Mutating an antibody Fv against a Chloroflexota Hsp20 protein

The target was an Hsp20/alpha crystallin family protein from Chloroflexota, possibly just one domain of it. The site lay across beta strands and nearby loops, mixing hydrophobic and charged side chains.

Target sequence: MIRSTRTHRPPTDVIELADKILVLVEIAGMQTEDLNISLHEKRLTISGRRKKPEHHQAAYHQLEIGFGDFKVELDLPWTIEKDDVTATYEAGLLAVELPRKTSRTIPIVDVSGDA

Starting Fv: VH: EVQLVESGGGLVQPGGSLRLSCAASGFTISSNPIHWVRQAPGKGLEWVAAINVKGGNTYYADSVKGRFTISADTSKNTAYLQMNSLRAEDTAVYYCSRQKNPFTIDVWGQGTLVTVSS VL: DIQMTQSPSSLSASVGDRVTITCRASQDIYIFLAWYQQKPGKAPKLLIYSASSLESGVPSRFSGSRSGTDFTLTISSLQPEDFATYYCQQLLIEPHTFGQGTKVEIK

Co-folded model of the target and the binder:
Amino acid sequence: MIRSTRTHRPPTDVIELADKILVLVEIAGMQTEDLNISLHEKRLTISGRRKKPEHHQAAYHQLEIGFGDFKVELDLPWTIEKDDVTATYEAGLLAVELPRKTSRTIPIVDVSGDA
Amino acid sequence: EVQLVESGGGLVQPGGSLRLSCAASGFTISSNPIHWVRQAPGKGLEWVAAINVKGGNTYYADSVKGRFTISADTSKNTAYLQMNSLRAEDTAVYYCSRQKNPFTIDVWGQGTLVTVSS
Amino acid sequence: DIQMTQSPSSLSASVGDRVTITCRASQDIYIFLAWYQQKPGKAPKLLIYSASSLESGVPSRFSGSRSGTDFTLTISSLQPEDFATYYCQQLLIEPHTFGQGTKVEIK
Repeated sequence: MIRSTRTHRPPTDVIELADKILVLVEIAGMQTEDLNISLHEKRLTISGRRKKPEHHQAAYHQLEIGFGDFKVELDLPWTIEKDDVTATYEAGLLAVELPRKTSRTIPIVDVSGDA
Repeated sequence: EVQLVESGGGLVQPGGSLRLSCAASGFTISSNPIHWVRQAPGKGLEWVAAINVKGGNTYYADSVKGRFTISADTSKNTAYLQMNSLRAEDTAVYYCSRQKNPFTIDVWGQGTLVTVSS
Repeated sequence: DIQMTQSPSSLSASVGDRVTITCRASQDIYIFLAWYQQKPGKAPKLLIYSASSLESGVPSRFSGSRSGTDFTLTISSLQPEDFATYYCQQLLIEPHTFGQGTKVEIK
């Protein structure tokens, strides 16, 4: 029995920018609903399943594309709020944005009242 | 329909100040980053600043850092660009634009002209 | 900062010609590249996002492609309404720099 890849890790780049982390996952042939992103404390998990096409009358000469379950797990350098995480999938690239809040919205304050 | 309308441009002396407004409709500015991009007469596009209201983050080009401040008032669904210590090279049409996602800036206003001249 | 080197700076072509405009990034920007069209006195209009994806409502004669850090906008059959200046923009890292622009003139 040939064991197919049970869980594989697609090529993933992690870019730390000034006030966000950008996680880029190269995973072709997906729909957004096939992708799962979860965050627990500082552990980011990106997972999903890429279904292998069926070719009933084909002879395979080389099989290197990773189908089946995939997972990417990353430990983040700081805590990120789950609701602040966004993900976009375009042209085989999954982009996950993990912002670090560096400022707060400053409320409008009437300082003239001291006079 | 998603729209952006800039206002507040005009003629100002060097060293002066001006505040531009970017009024949004058809979406809330808390949902998408807003960018300011300028174009000097006869020149190309130059990215100036951006605000991500959701994360409370602001970003500036080096050419304007320390002089310009981007902000937002979510109750008015409006972004602002406060421009201080203006110089002749700040003369441009200023556009605001919406970032739909990390790959896409899809909506632009029609621009507002700022002229910095003696 | 990421430099976006766009060429040519201008070109003249006839209706029906195939037009190619290139943009090179100074470092890898993956697919974080957009193409815009700007007509005189108007705001820029998005044509292509994610390097190769056609924005809704944009004619299919426009296409984008990527090879490493080299990006190409192609107009397969130039029309009179395509007289404009075209810009690329990288969206990976702030500042989100633009190319210098390519003015397309219709003969």

All structures and outcomes here came from a structural model, so treat them as plausible but untested predictions. Binder residues are marked HC (heavy chain) or LC (light chain), and unmarked residues belong to the target. Numbering is sequential along each chain. Each variant was compared with the parent, meaning the best design up to that point.

1. With LC p.Phe32Val, the predicted interaction with the target suffered badly. In the parent, this CDR-L1 ring rested on Leu22 and Leu24. The variant had no reliable pose, so its contacts could not be read, but valine was probably too short to cover those leucines. The parent stayed.

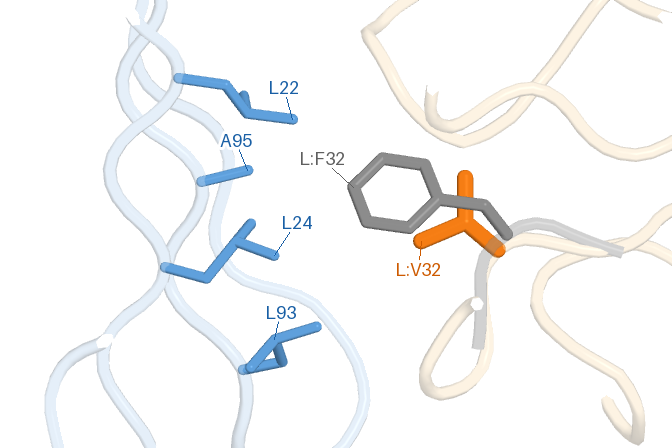
LC p.Phe32Val near Leu22, Leu24, Leu93 and Ala95, with the old side chain gray, the new one orange and target residues blue. In every panel, a dashed line is a polar contact in that particular model; some don't hold up in repeat predictions, and the text doesn't count them.

2. In silico, LC p.Ser50Lys lowered affinity sharply. The CDR-L2 serine had only grazed Glu90, and the model could not place the lysine variant with confidence. Lysine beside glutamate looks attractive on paper, but the long side chain may not have fitted. The mutation was dropped.

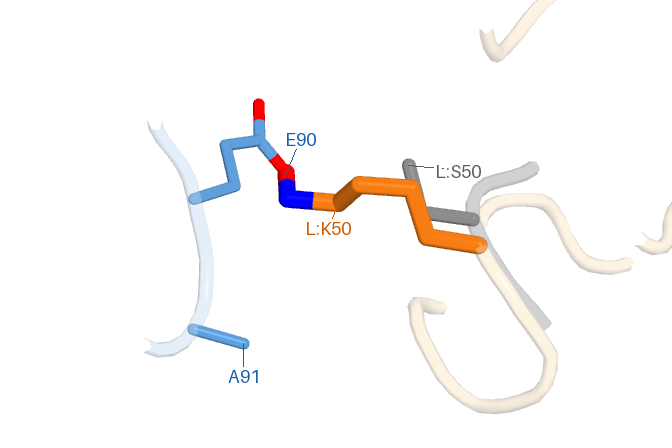
LC p.Ser50Lys with Glu90 and Ala91.

3. HC p.Asn57His plus LC p.Tyr49Arg strengthened predicted binding. In CDR-H2, HC His57 kept the asparagine's packing on Asp19 but lost its hydrogen bond there, instead touching Thr102 and bonding to the Arg100 backbone. In the framework, LC Arg49 lay against Glu90 as tyrosine had, and added a salt bridge. HC Ile51 also reached Ile106, and LC Ser50 gained a hydrogen bond to Glu90. This variant could not apportion the credit, and both mutations were carried forward.

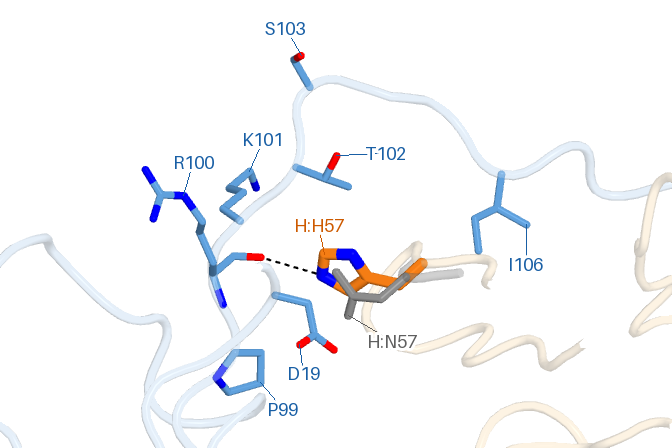
HC p.Asn57His among Asp19, Pro99, Arg100, Thr102 and Ile106.

4. Introduced together, HC p.Thr58Glu and LC p.Ile31Arg were a predicted setback for binding. HC position 58 only brushed Arg104 and Ile106 with either side chain. In CDR-L1, LC Ile31 had sat on Leu93, whereas arginine found no stable partner, and the bond from LC Ser50 to Glu90 disappeared. Losing hydrophobic packing seemed the likelier cause, though it was not isolated. Neither mutation was kept.

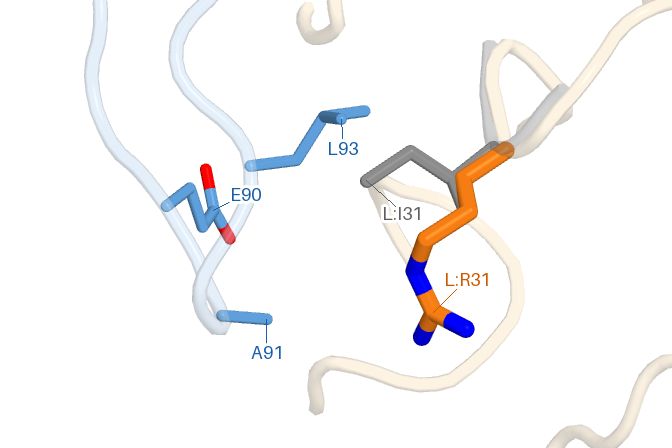
LC p.Ile31Arg with Glu90, Ala91 and Leu93.

5. Bottom line on LC p.Ile31Tyr: much poorer predicted binding. Tyrosine made only glancing contact with Leu93, where isoleucine had packed against it. Taken with the arginine result, this suggested that a compact, branched hydrophobe suited the spot better than a larger side chain with a polar end. LC Ile31 remained.

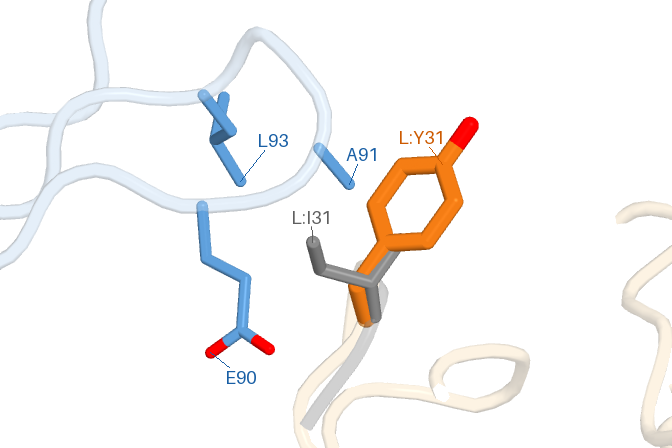
LC p.Ile31Tyr with Glu90, Ala91 and Leu93.

6. With HC p.Gly55Val, the modelled interaction benefited. The CDR-H2 glycine had hardly reached Thr102, while valine settled against Asp84 and Pro99, plausibly filling empty space at little cost in flexibility. HC His57 also gained a hydrogen bond to Asp19, and LC Glu94 exchanged an unfavorable approach to Asp19 for a salt bridge with Lys20. This became the parent.

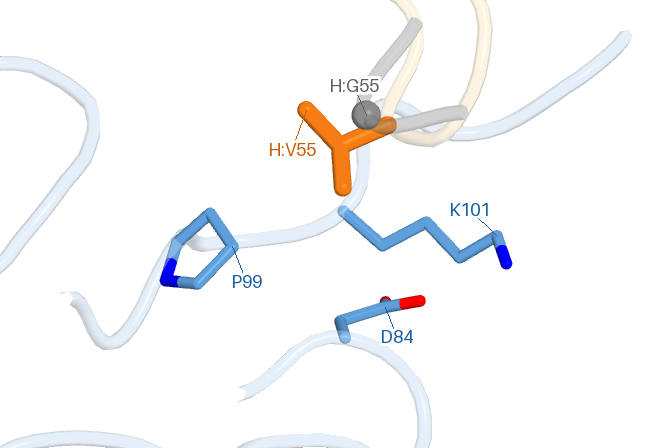
HC p.Gly55Val with Asp84, Pro99 and Lys101.

7. In silico, HC p.Pro102Phe made little difference to affinity. The CDR-H3 proline had lain on Thr88 and Glu97. Phenylalanine contacted Leu22 and Ala95 instead, and LC Phe32 picked up Leu93. The new hydrophobic packing apparently only offset what was given up, so the parent was retained.

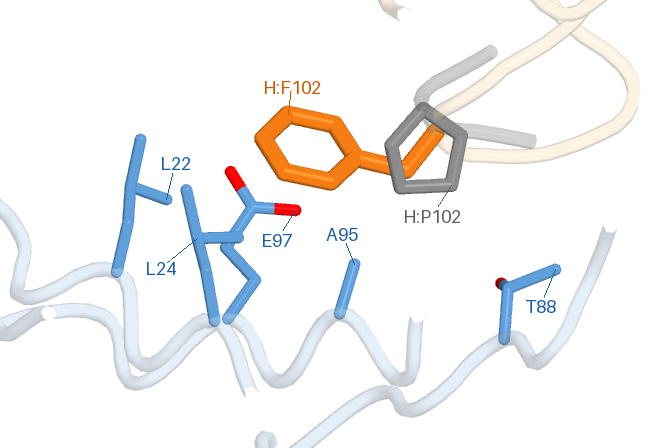
HC p.Pro102Phe among Leu22, Leu24, Thr88, Ala95 and Glu97.

8. HC p.Phe103Tyr weakened predicted binding. This CDR-H3 phenylalanine had nestled among Thr88, Glu90, Leu93 and Ala95. Tyrosine held on to Thr88, Glu90 and Ala95, but replaced the packing on Leu93 with a hydrogen bond to its backbone, while LC Tyr30 gained contact with that leucine. The new bond may not have repaid the cost of taking a hydroxyl out of water. Phenylalanine was kept.

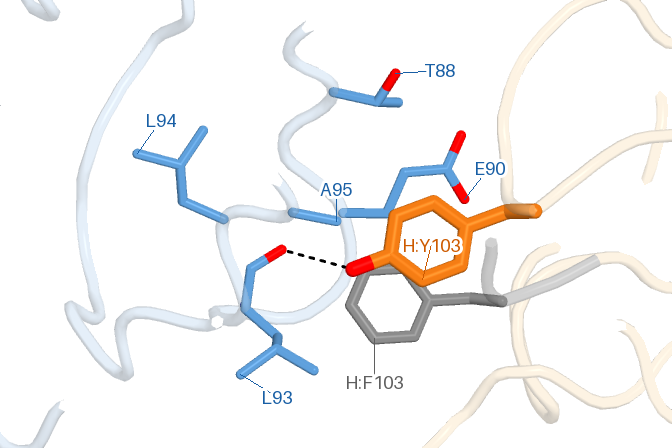
HC p.Phe103Tyr among Thr88, Glu90, Leu93 and Ala95.

9. Introduced into this parent, LC p.Tyr30Asp with LC p.Glu94Trp set predicted binding back. LC Tyr30 had hydrogen-bonded to Asp13 and covered it along with Ile15 and Leu24, whereas aspartate simply put like charges close together. In CDR-L3, tryptophan traded the Lys20 salt bridge for a hydrogen bond to Asp19. Packing grew at Asp84 and Leu22, but HC His57 lost its Asp19 bond, HC Phe103 left Leu93 and LC Ile93 left Leu17. Either mutation could have been responsible, and both were discarded.

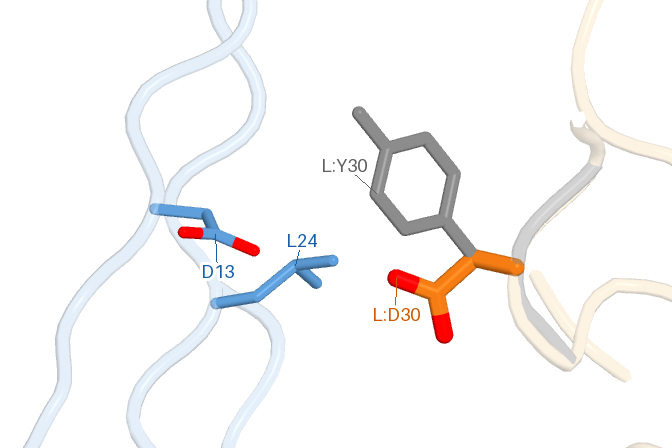
LC p.Tyr30Asp with Asp13 and Leu24, the old binder overlaid on the new pose.

10. Bottom line on HC p.His57Phe: predicted binding was about the same. Phenylalanine still touched Asp19 and Thr102, but gave up Pro99 and the hydrogen bonds to Asp19 and the Arg100 backbone. LC Glu94 also lost Lys20 and sat near Asp19 again. The contacts did not explain why this cost so little, though ring packing may have mattered more than the bonds. Histidine stayed.

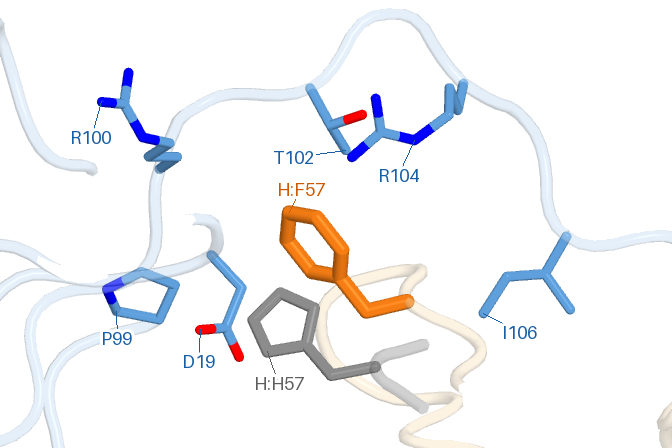
HC p.His57Phe among Asp19, Pro99, Arg100 and Thr102.

11. With LC p.Ser50Ile and LC p.Ser53Leu combined, the computed interaction suffered. Both CDR-L2 serines had hydrogen-bonded to Glu90, and their replacements could only press against it. HC Phe103 and LC Arg49 lost their packing on Glu90 and the Lys20 salt bridge broke, although LC Phe32 gained Leu22. Crowding a carboxylate with groups that cannot hydrogen-bond was probably costly. The pair was dropped without being tested separately.

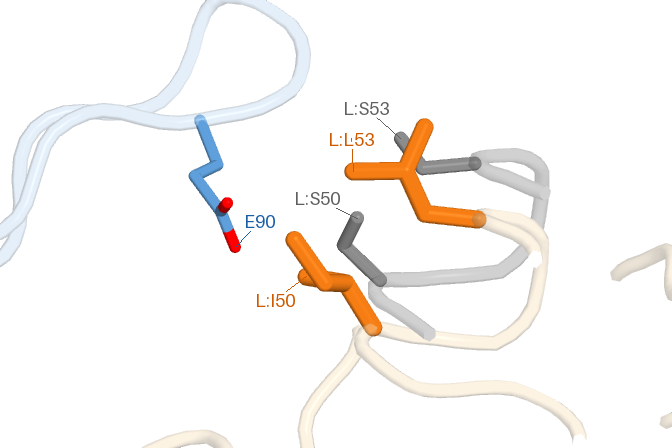
LC p.Ser50Ile and LC p.Ser53Leu with Glu90.

12. In silico, HC p.Pro102Arg raised affinity for the target. In place of proline's contacts with Thr88 and Glu97, arginine lay along Leu22 and Ala95 and formed a salt bridge with Glu97, despite the nearby positive charge of Lys20. LC Phe32 gained Leu93 and Ala95. Phenylalanine had reached the same hydrophobic pair without benefit, so the charged tip likely made the difference. This became the parent.

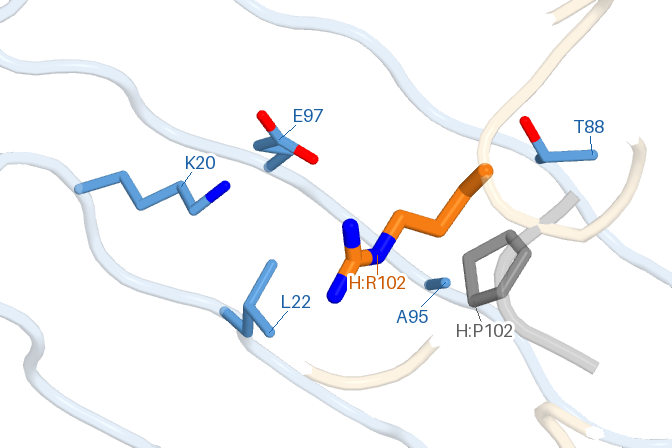
HC p.Pro102Arg among Lys20, Leu22, Thr88, Ala95 and Glu97.

13. The reversion LC p.Arg49Tyr left predicted binding essentially unchanged. Tyrosine still leaned on Glu90, but the salt bridge went, as did the contacts of LC Ser50 with Glu90 and HC Ile51 with Ile106. That bridge therefore seemed dispensable, hinting that HC His57 had driven the gain in variant 3, although the background had since changed. Arginine was retained.

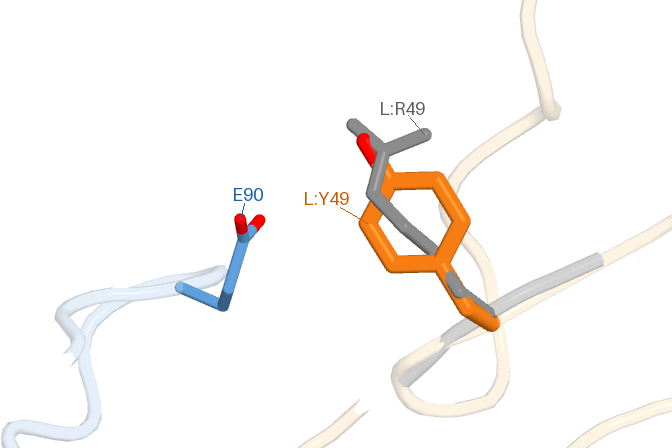
LC p.Arg49Tyr with Glu90.

14. Introduced together, HC p.Ile29Val and HC p.Arg102Phe were a setback for modelled binding. HC position 29, in CDR-H1, made no lasting target contact before or after. HC Phe102 preserved the packing on Leu22 and Ala95 and removed the like charge near Lys20, but lost the Glu97 salt bridge. That loss fitted variants 7 and 12, though an indirect effect of the valine could not be excluded. Neither was kept.

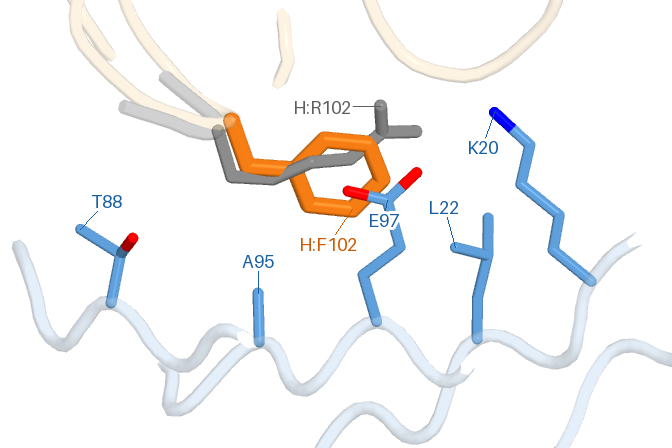
HC p.Arg102Phe among Lys20, Leu22, Thr88, Ala95 and Glu97.

15. Bottom line on HC p.Asn32Leu with LC p.Arg49Tyr: predicted binding was roughly unaffected. Neither side chain at HC position 32, in CDR-H1, engaged the target steadily. Tyrosine again touched Glu90 without a salt bridge, and the LC Ser50 hydrogen bond and HC Ile51 contact again vanished. The result echoed the reversion alone, and the parent stood.

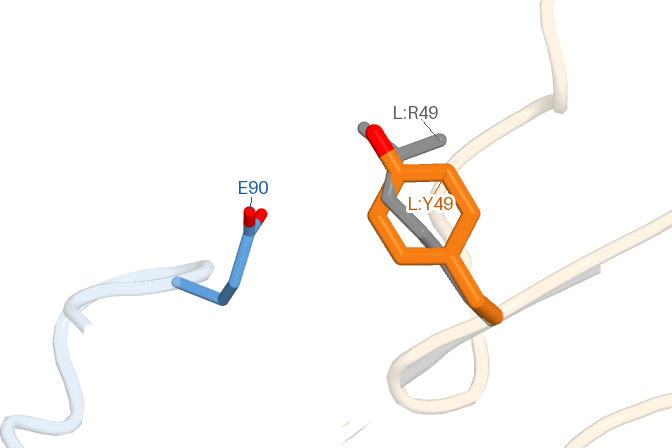
LC p.Arg49Tyr with Glu90.

16. With HC p.Thr58Ser, the predicted interaction was largely unaffected. Neither threonine nor serine held a persistent contact from this CDR-H2 position, so removing a methyl group presumably had little to disturb. The mutation was not carried forward.

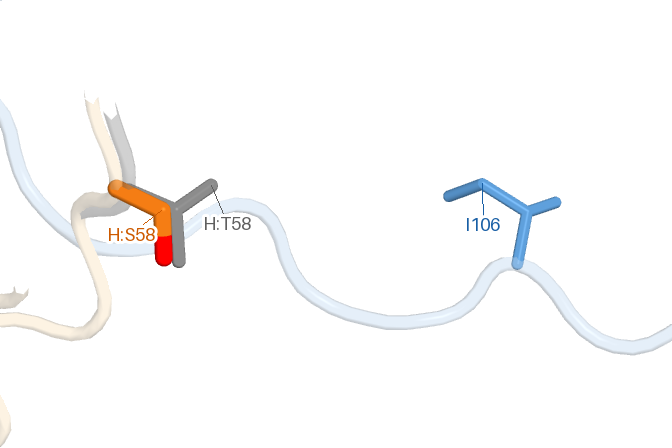
HC p.Thr58Ser near Ile106.

The best design overall was variant 12, carrying HC p.Gly55Val, HC p.Asn57His, HC p.Pro102Arg and LC p.Tyr49Arg. It was predicted to bind far better than the starting Fv, with a confidently modelled interface.

Final Fv: VH: EVQLVESGGGLVQPGGSLRLSCAASGFTISSNPIHWVRQAPGKGLEWVAAINVKVGHTYYADSVKGRFTISADTSKNTAYLQMNSLRAEDTAVYYCSRQKNRFTIDVWGQGTLVTVSS VL: DIQMTQSPSSLSASVGDRVTITCRASQDIYIFLAWYQQKPGKAPKLLIRSASSLESGVPSRFSGSRSGTDFTLTISSLQPEDFATYYCQQLLIEPHTFGQGTKVEIK

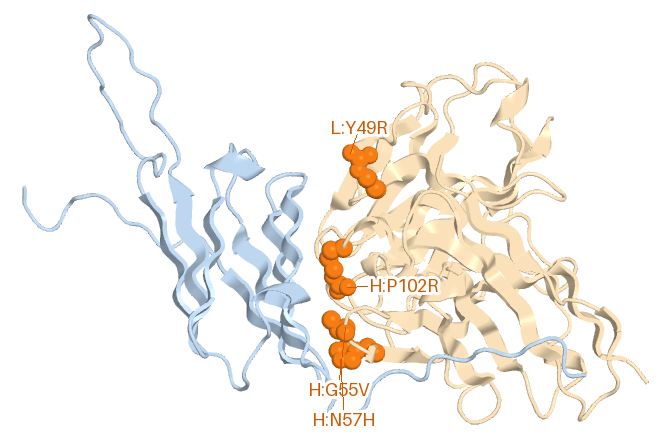
The whole final complex, with the target pale blue, the binder pale orange and side chains that differ from the start as orange spheres.

So what did this target want? The predictions favored close hydrophobic cover over Leu22, Leu24, Leu93 and Ala95, using phenylalanine at LC 32 and HC 103 and isoleucine at LC 31. They also favored arginine at HC 102, spanning that surface to reach Glu97, and valine at HC 55 against Asp84 and Pro99. Near Asp19 and Thr102, either histidine or phenylalanine served at HC 57.

On weaker evidence from paired mutations, they favored keeping LC Tyr30 at Asp13, LC Glu94 at Lys20, and small hydrogen-bonding residues at LC 50 and 53 beside Glu90. LC 49 accepted arginine or tyrosine, while the neutral swaps at HC 32 and 58 offered nothing.

The predictions argued against shrinking LC Phe32, putting large polar-ended residues at LC 31, adding a hydroxyl to HC Phe103, placing an acid beside Asp13, and crowding Glu90 with bulkier side chains from LC 50 and 53, even an oppositely charged lysine at LC 50.